User: How does a nanobody grip a patch where greasy side chains sit right beside acids and polar loop residues? The target is a STAS domain-containing protein from Streptomyces.

Target sequence: MDAIKPAVMHITGRITPADVPRLCEELRHLLRDDGTGGGAPCEVFCDVGGLAQVNLAAVDALARLHLTARRHGSRLRLRNAGPDLLTLLDLVGLPELADAA

Starting nanobody: QVQLVESGGGVVQPGRSLRLSCAASGFTLRDLVSGWYRQAPGKQRELVASISPGDGTTNYADSVKGRFTISRDNSKNTMYLQMNSLKPEDTAVYYCATAVLRNGFVKIYWGQGTQVTVSS

In silico complex, binder last:
């Protein structure tokens, strides 16, 4: 991602525990700075509008993506999150993911 | 079936105290993250306090720290919000909420709300 376009990833369907490493690797690719252009993005957007339902694996995935972004000096921000997911993130101490624009 | 019932709201003068109760049925509060939210007229609903499952680690919004205390009585399956030193800014409908695992999915359940009005 060498242009000024924001980095966006999508979470769709029902998330299983096996999906979590794959989603984290996808995020790491979006954050990669190999010296070919501008640095890693300051923000990555995670569109969850396609998430079928909020299950424990989905919450675990979002928490891990949050930590992965922080390790790379970036911030993960959610798009299209439903109210139950926003409330759960708020209750479990991840309110920065619940940032509404 | 899951049900949350708030009580204890009312009209009080600034500086006074109220204690809100949230009685739960259909699940066990100790095993779930729960909290109190409030919504003032014209504002978005905001988290006031939360309590973790198990040992009951608590968290508070900055605007209420030192004045409000969330607690849980597991023998009564009831969550409380002790509100001291109330200010007009605390006027809102207060809701209890809990996250419940049902059929592999997390669902948030809300009470109907109880009105707290702080006026001089």
């Amino acid at each position: 991602m060498d242009a000024i376009k924001p980095a966006v990833m999508h979470i769709t369907g029902r998330i299983t525990p096996a999906d979590v490493p794959r989603l984290c690797e996808e995020l790491r690719h979006l954050l990669r700075d190999d010296g070919t252009g501008g640095g890693a993005p300051c923000e990555v957007f995670c569109d969850v509008g396609g998430l079928a339902q909020v299950n424990l694996a989905a919450v675990d995935a979002l928490a891990r993506l949050h930590l992965t972004a922080r390790r790379h000096g970036s911030r993960l921000r959610l798009r299209n999150a439903g109210p139950d997911l926003l409330t759960l993130l708020d209750l479990v101490g991840l309110p920065e993911l619940a940032d509404a624009a | 079936q899951v049900q949350l019932v708030e009580s204890g709201g009312g009209v009080v003068q600034p500086g006074r105290s109220l204690r809100l109760s949230c009685a739960a049925s259909g699940f066990t509060l100790r095993d779930l993250v729960s909290g109190w939210y409030r919504q003032a007229p014209g504002k978005q609903r905001e988290l006031v306090a939360s309590i973790s499952p198990g040992d009951g680690t608590t968290n508070y919004a900055d605007s209420v720290k030192g004045r409000f205390t969330i607690s849980r009585d597991n023998s009564k399956n009831t969550m409380y919000l002790q509100m001291n030193s109330l200010k007009p800014e605390d006027t809102a409908v207060y809701y209890c909420a809990t996250a419940v695992l049902r059929n592999g999915f997390v669902k948030i359940y809300w009470g109907q709300g109880t009105q707290v009005t702080v006026s001089s």

Model: It has to cover the nonpolar surface while leaving polar groups a partner or access to water. Target helices supply Leu56, Val59, Leu88, Leu91 and Val92 alongside Asp84, Thr87 and Asp90, and a loop adds Gln53, Val54 and Asn55. Numbering is sequential along each chain, not by an antibody scheme. All structures and binding changes here are computed, not measured. Each mutant is compared with the template, the best design so far.

User: What does S34I/G104Y/K107V do? Binder Ser34, Gly104 and Lys107 only graze target Leu91, Asn55 and Asp84, respectively.

Model: Predicted affinity is far lower, and no reliable bound arrangement emerges. With three swaps together, none can be singled out.

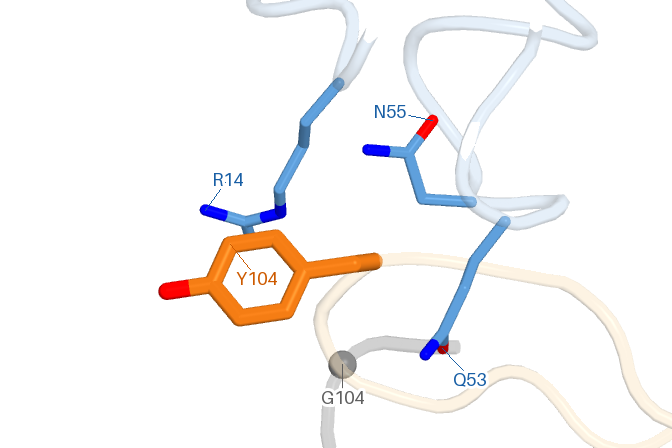
G104Y overlaid on the template's pose, with the old residue gray, the new one orange, and target Arg14, Gln53 and Asn55 blue. Dashes in these pictures mark polar contacts in a single prediction; the text follows the consensus of the predictions, so the two can differ.

User: And G35W? Gly35, in the binder's CDR1, lightly brushes target Leu91.

Model: This mutant is predicted to bind far more weakly and cannot be placed with confidence. There is probably no room for tryptophan so close to the helix.

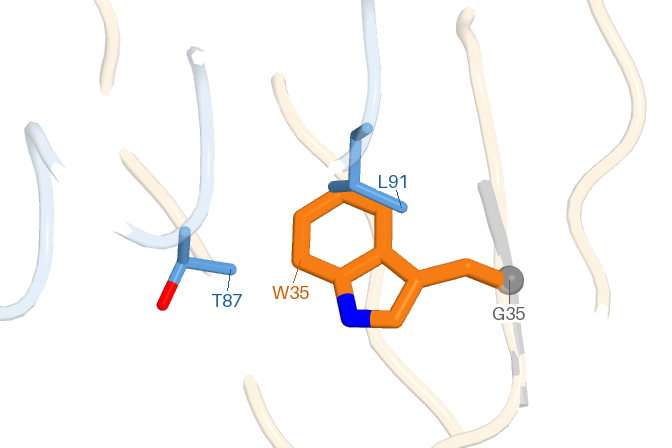
G35W overlaid on the template's pose, near target Thr87 and Leu91.

User: What about I108V? In CDR3, Ile108 rests on target Asp84, Thr87 and Leu88.

Model: Predicted affinity is far higher, and this becomes the template. Val108 gives up Leu88, keeps the other two and adds a backbone hydrogen bond to Asp84. Binder Ala99 now reaches target Leu88, and binder Leu101 reaches target Val54, whose backbone partner switches from Val106 to Gly104. One less carbon may let CDR3 settle more comfortably against the helix.

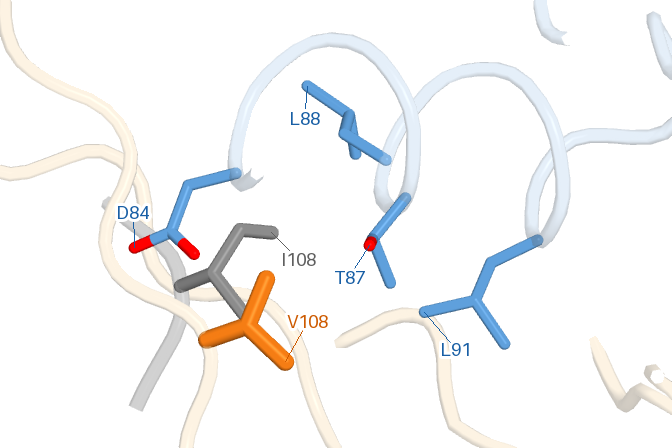
I108V with target Asp84, Thr87, Leu88 and Leu91.

User: Leu101 in CDR3 now lies against target Val54, Asn55 and Leu88. How does L101I fare?

Model: Predicted affinity is about the same, so the template stays. Ile101 retains Val54 and Leu88, suggesting that either branching pattern covers them adequately.

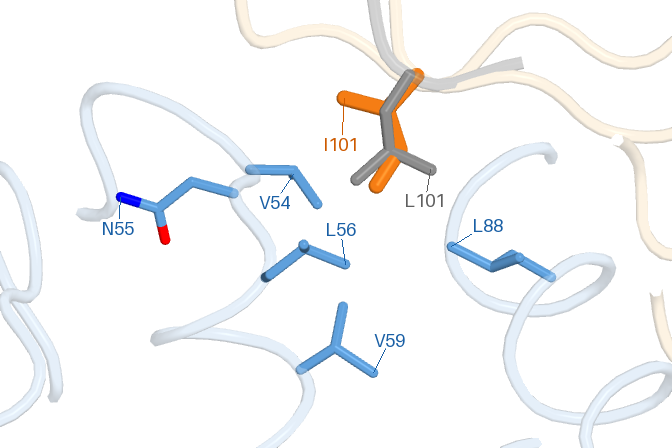
L101I with target Val54, Asn55, Leu56, Val59 and Leu88.

User: What of V33S, where CDR1's valine touches target Leu91 and Val92?

Model: The mutant is predicted to bind more weakly. Ser33 keeps only Leu91, and CDR3's contacts shift too. A small hydroxyl side chain is probably a poorer match for this greasy end of the helix.

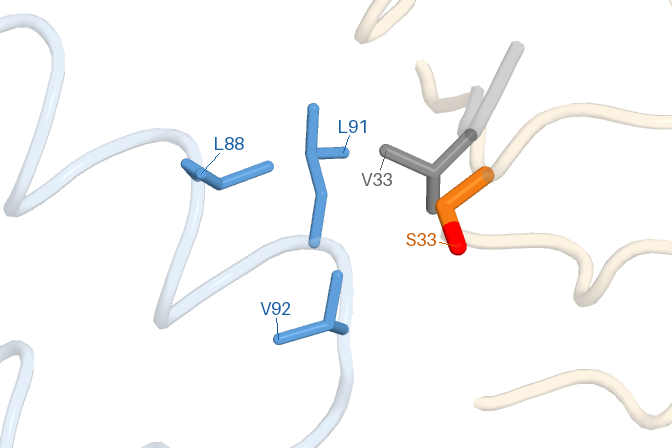
V33S with target Leu88, Leu91 and Val92.

User: Take G104P/F105D/V108I. Gly104 bonds to target Val54's backbone, Phe105 skims Ala52 and Val54, and Val108 holds Asp84 and Thr87.

Model: Predicted affinity is much lower. Asp105 forms a salt bridge with target Arg14, but the backbone bonds from positions 104 and 108 disappear. Proline may constrain the loop, and Ile108 reverses a favorable swap, though their shares cannot be separated.

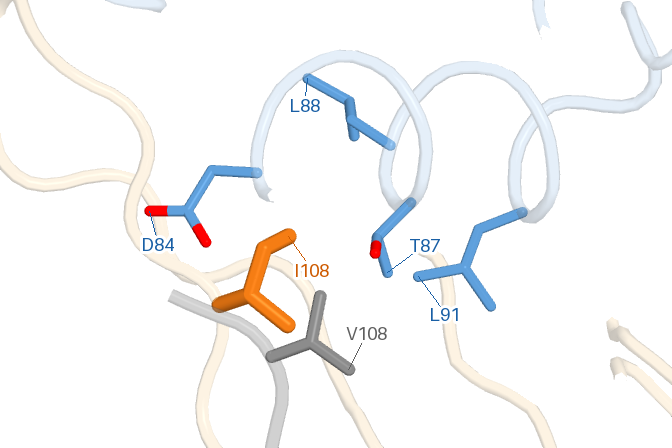
V108I with target Asp84, Thr87, Leu88 and Leu91.

User: What does F105V do alone, replacing the ring that skims target Ala52 and Val54?

Model: It leaves predicted affinity essentially unchanged. Val105 meets target Gln53, and the backbone bond with target Val54 returns to binder Val106. The ring appears dispensable, but the swap is not carried forward.

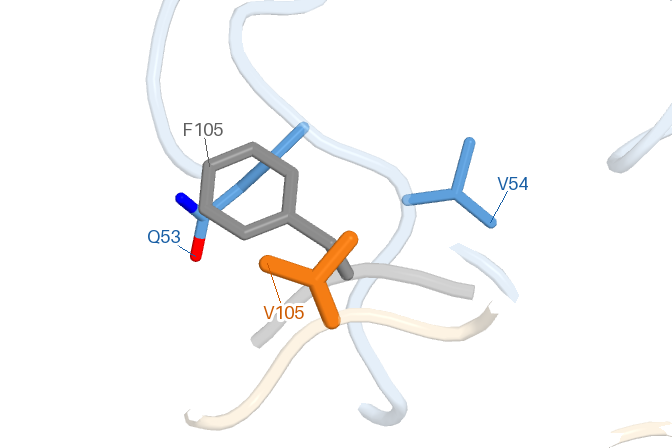
F105V near target Gln53 and Val54, with the template overlaid on the new pose.

User: And V100L/F105V/V106Y? Val100 has no lasting contact and Phe105 only faint ones, while Val106 touches target Val54, Asp84, Leu85 and Leu88.

Model: Predicted binding is comparable, so the template stands. Leu100 makes no steady contact, and Val105 meets target Gln53. Tyr106 bonds to target Val54's backbone and covers Val54, Asn55, Leu56, Val59 and Leu88. Contacts lost by binder Ala99, Leu101 and Gly104 may offset that coverage.

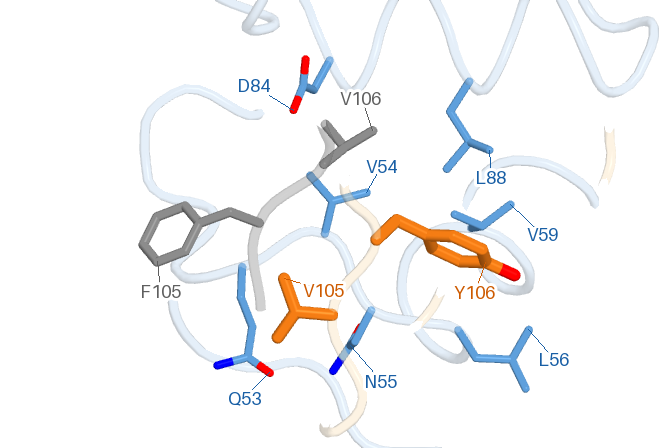
V106Y/F105V with target Gln53, Val54, Asn55, Leu56, Val59, Asp84 and Leu88.

User: How about S50M/K107R/V108K? Ser50 in CDR2 touches target Leu91 and hydrogen-bonds to its backbone, Lys107 grazes Asp84, and Val108 sits on Asp84 and Thr87.

Model: Much weaker binding is predicted, with no dependable complex. Longer side chains at 50 and 108 could crowd the helix, but neither is isolated here.

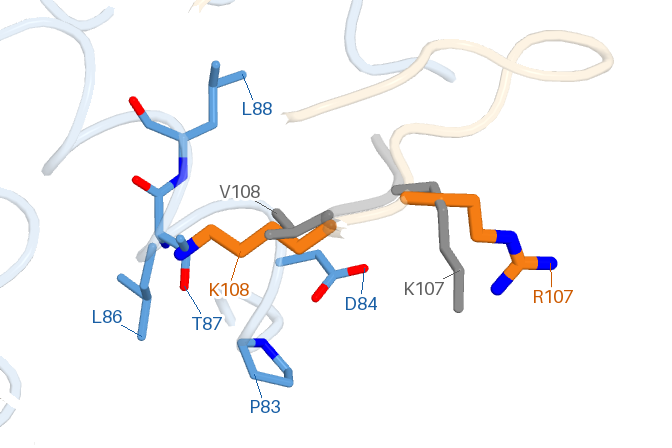
V108K/K107R overlaid on the template's pose, near target Pro83, Asp84, Leu86, Thr87 and Leu88.

User: What happens with G35F/S50Y/V106K? Gly35 and Ser50 adjoin target Leu91, and Val106 lies among Val54, Asp84, Leu85 and Leu88.

Model: Predicted affinity is far lower, and the binding geometry is uncertain. Two added rings beside Leu91 and a charge in mostly nonpolar surroundings are both plausible causes.

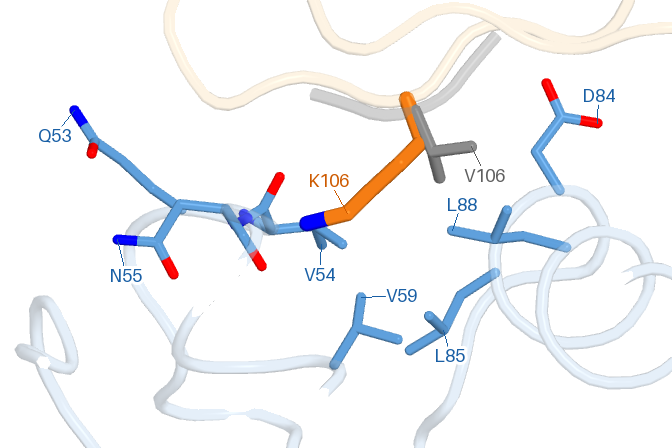
V106K overlaid on the template's pose, near target Val54, Val59, Asp84, Leu85 and Leu88.

User: And V106F alone, replacing that same valine between target Val54 and Leu88?

Model: There is little change in predicted affinity, and the template is retained. Phe106 makes the same backbone bond and contacts as tyrosine. Binder Ala99, Leu101 and Gly104 again lose contacts, so this looks like an even trade.

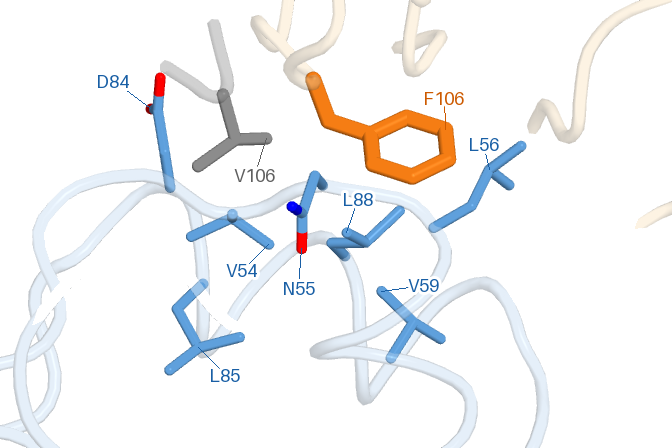
V106F with target Val54, Asn55, Leu56, Val59, Asp84, Leu85 and Leu88.

User: What about S50V, at the serine bonded to target Leu91's backbone?

Model: It is predicted to bind far more weakly, without a trustworthy placement. Valine has no hydroxyl and adds a branch, so serine's small size, its polarity or both probably matter.

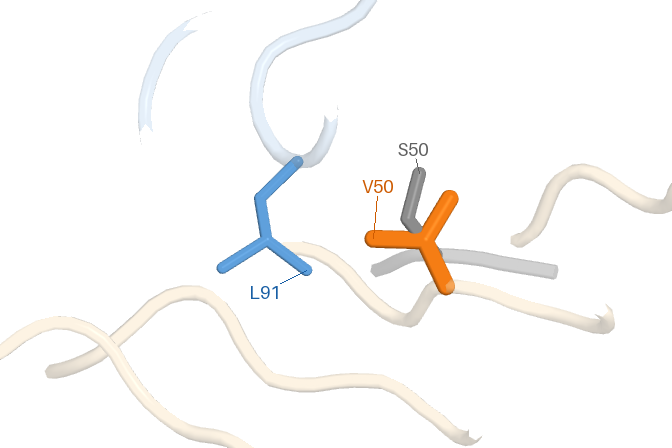
S50V with target Leu91.

User: Consider S50R/G104Y/K107R. Ser50 and Gly104 bond to the target backbone at Leu91 and Val54, and Lys107 brushes Asp84.

Model: Predicted affinity is much lower. Arg50 still touches Leu91 but lacks the hydrogen bond, Tyr104 makes only glancing contacts, and Arg107 makes no steady ones. Bulk at two formerly small positions may be responsible.

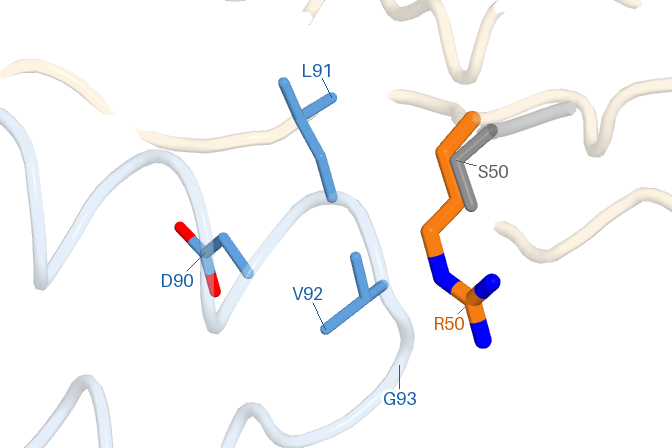
S50R with target Asp90, Leu91, Val92 and Gly93.

User: How does G104A fare, adding a methyl to the glycine paired with target Val54?

Model: Far weaker binding is predicted. Ala104 merely skims target Gln53, Val54 and Asn55, and binder Val106 takes over the backbone bond while losing target Asp84. That handover also occurs in neutral mutants, so it cannot explain the drop by itself. The loop may need a backbone shape that glycine adopts most easily.

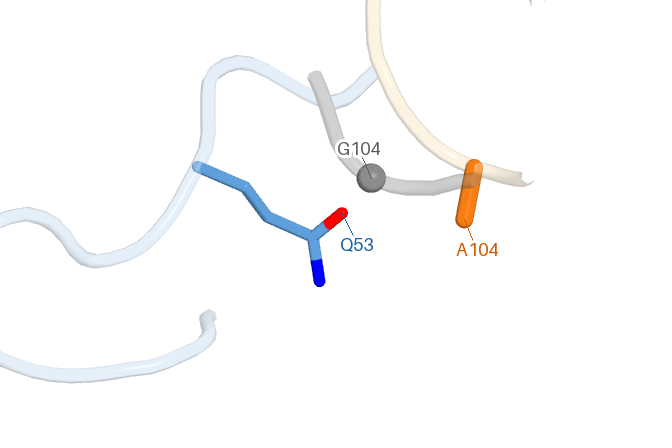
G104A near target Gln53, with the template overlaid on the new pose.

User: And S34M/F105M/V106D? Ser34 grazes target Leu91, Phe105 skims Ala52 and Val54, and Val106 contacts Val54, Asp84, Leu85 and Leu88.

Model: This mutant has far lower predicted affinity and no convincing bound structure. Placing an acid among leucines and near target Asp84 is a likely cost, although the methionines may contribute.

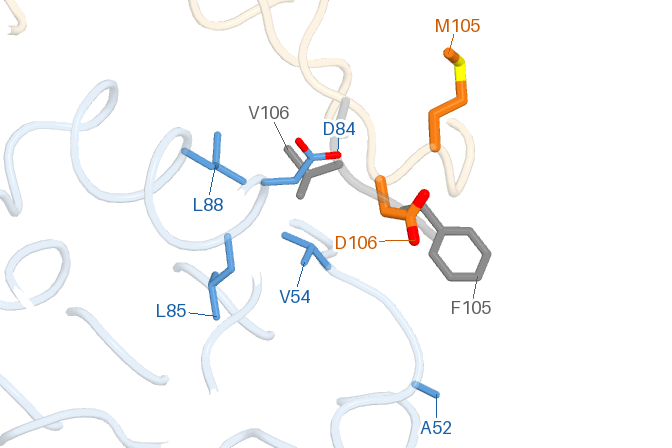
V106D/F105M with target Ala52, Val54, Asp84, Leu85 and Leu88.

User: What about L32N/F105I/V106Y? Leu32 in CDR1 has no steady target contact, Phe105 has faint ones, and Val106 spans target Val54, Asp84, Leu85 and Leu88.

Model: It is predicted to bind more tightly and becomes the template. Ile105 meets target Gln53, while Tyr106 bonds to Val54's backbone and covers Val54, Asn55, Leu56, Val59 and Leu88. Asn32 makes no lasting contact, and binder Val33, Ser50 and Ala99 each lose an interaction, including serine's hydrogen bond. Since Tyr106 makes the same contacts in the neutral V100L/F105V/V106Y, they do not explain the gain, and no single swap earns the credit.

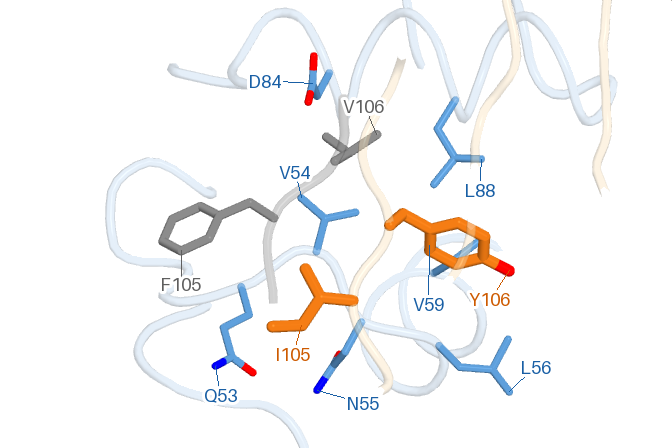
V106Y/F105I with target Gln53, Val54, Asn55, Leu56, Val59, Asp84 and Leu88.

User: On this template, what does V108R do? Val108 touches target Asp84 and Thr87, with a backbone bond to Asp84.

Model: Predicted affinity is far lower. Arg108 keeps those interactions, reaches target Pro83 and hydrogen-bonds to Thr87, and binder Val33, Ser50 and Ala99 regain theirs. However, framework Tyr37 and Trp110 both lose target Thr87. The long side chain may pry the framework from the helix, outweighing the additions.

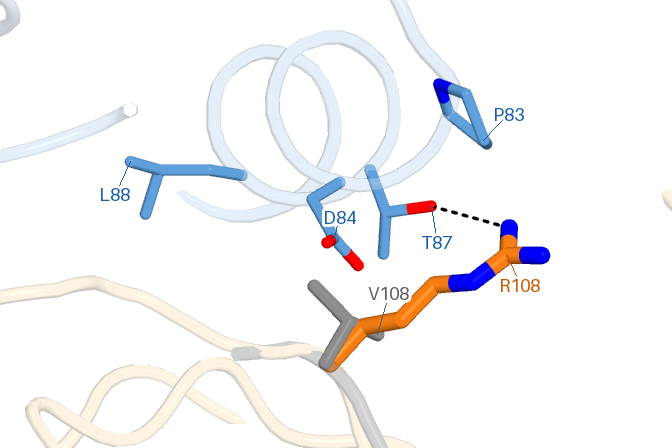
V108R with target Pro83, Asp84, Thr87 and Leu88.

User: And Y106M? Tyr106 covers target Val54, Asn55, Leu56, Val59 and Leu88.

Model: The mutant is predicted to bind more weakly. Met106 keeps the backbone bond with Val54 but rests only on Leu56 and Leu88, and binder Val108 loses its bond to target Asp84. A flexible chain probably fills this broad patch less well than a ring.

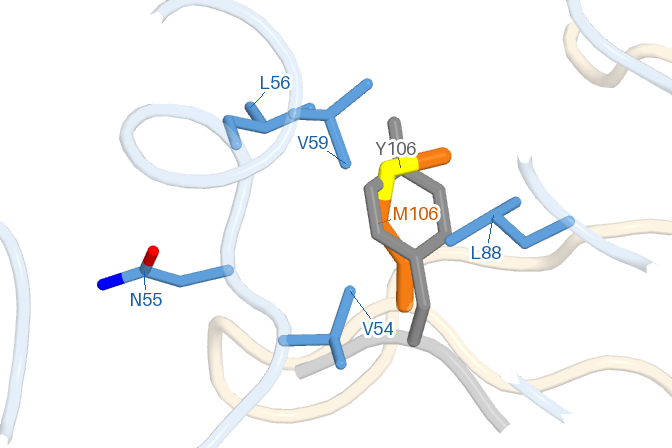
Y106M with target Val54, Asn55, Leu56, Val59 and Leu88.

User: Which design ranks highest overall?

Model: The one carrying L32N/F105I/V106Y/I108V, whose predicted affinity is far higher than the starting nanobody's.

Its sequence: QVQLVESGGGVVQPGRSLRLSCAASGFTLRDNVSGWYRQAPGKQRELVASISPGDGTTNYADSVKGRFTISRDNSKNTMYLQMNSLKPEDTAVYYCATAVLRNGIYKVYWGQGTQVTVSS

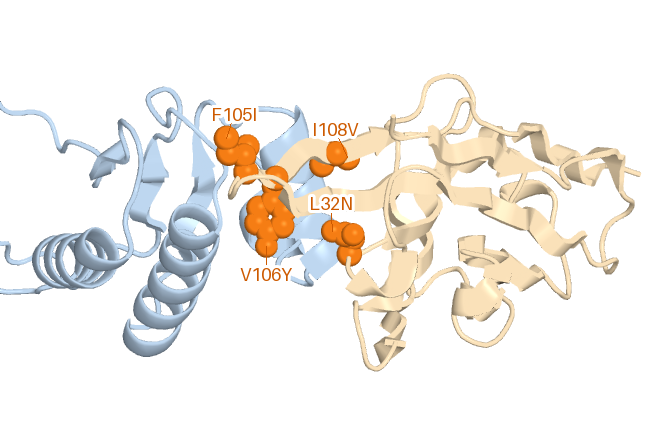
The whole final complex, with the target pale blue, the binder pale orange and side chains that differ from the start as orange spheres.

User: So what does this target want from a binder?

Model: The predictions favor a close fit along the helix bearing target Asp84 to Leu91. A compact Val108 sits on Asp84 and Thr87, and nonpolar Val33 covers Leu91. The framework contributes too, although no swap tests it: Tyr37 touches Thr87 and Leu91 and hydrogen-bonds to Asp90, Leu47 meets Asp90, and Trp110 rests on Thr87.

At the target's loop, they favor backbone pairing with Val54 and a largely hydrophobic side chain at binder position 106, where tyrosine outranks methionine, though a ring alone brings no clear gain over valine. Binder positions 101 and 105 tolerate the branched hydrophobic alternatives tried.

They also favor keeping binder Gly35, Ser50 and Gly104 small. The things to avoid are bulk at those positions, serine at 33, side chains larger than valine at 108 and, on the less certain evidence of combined swaps, a charge at 106.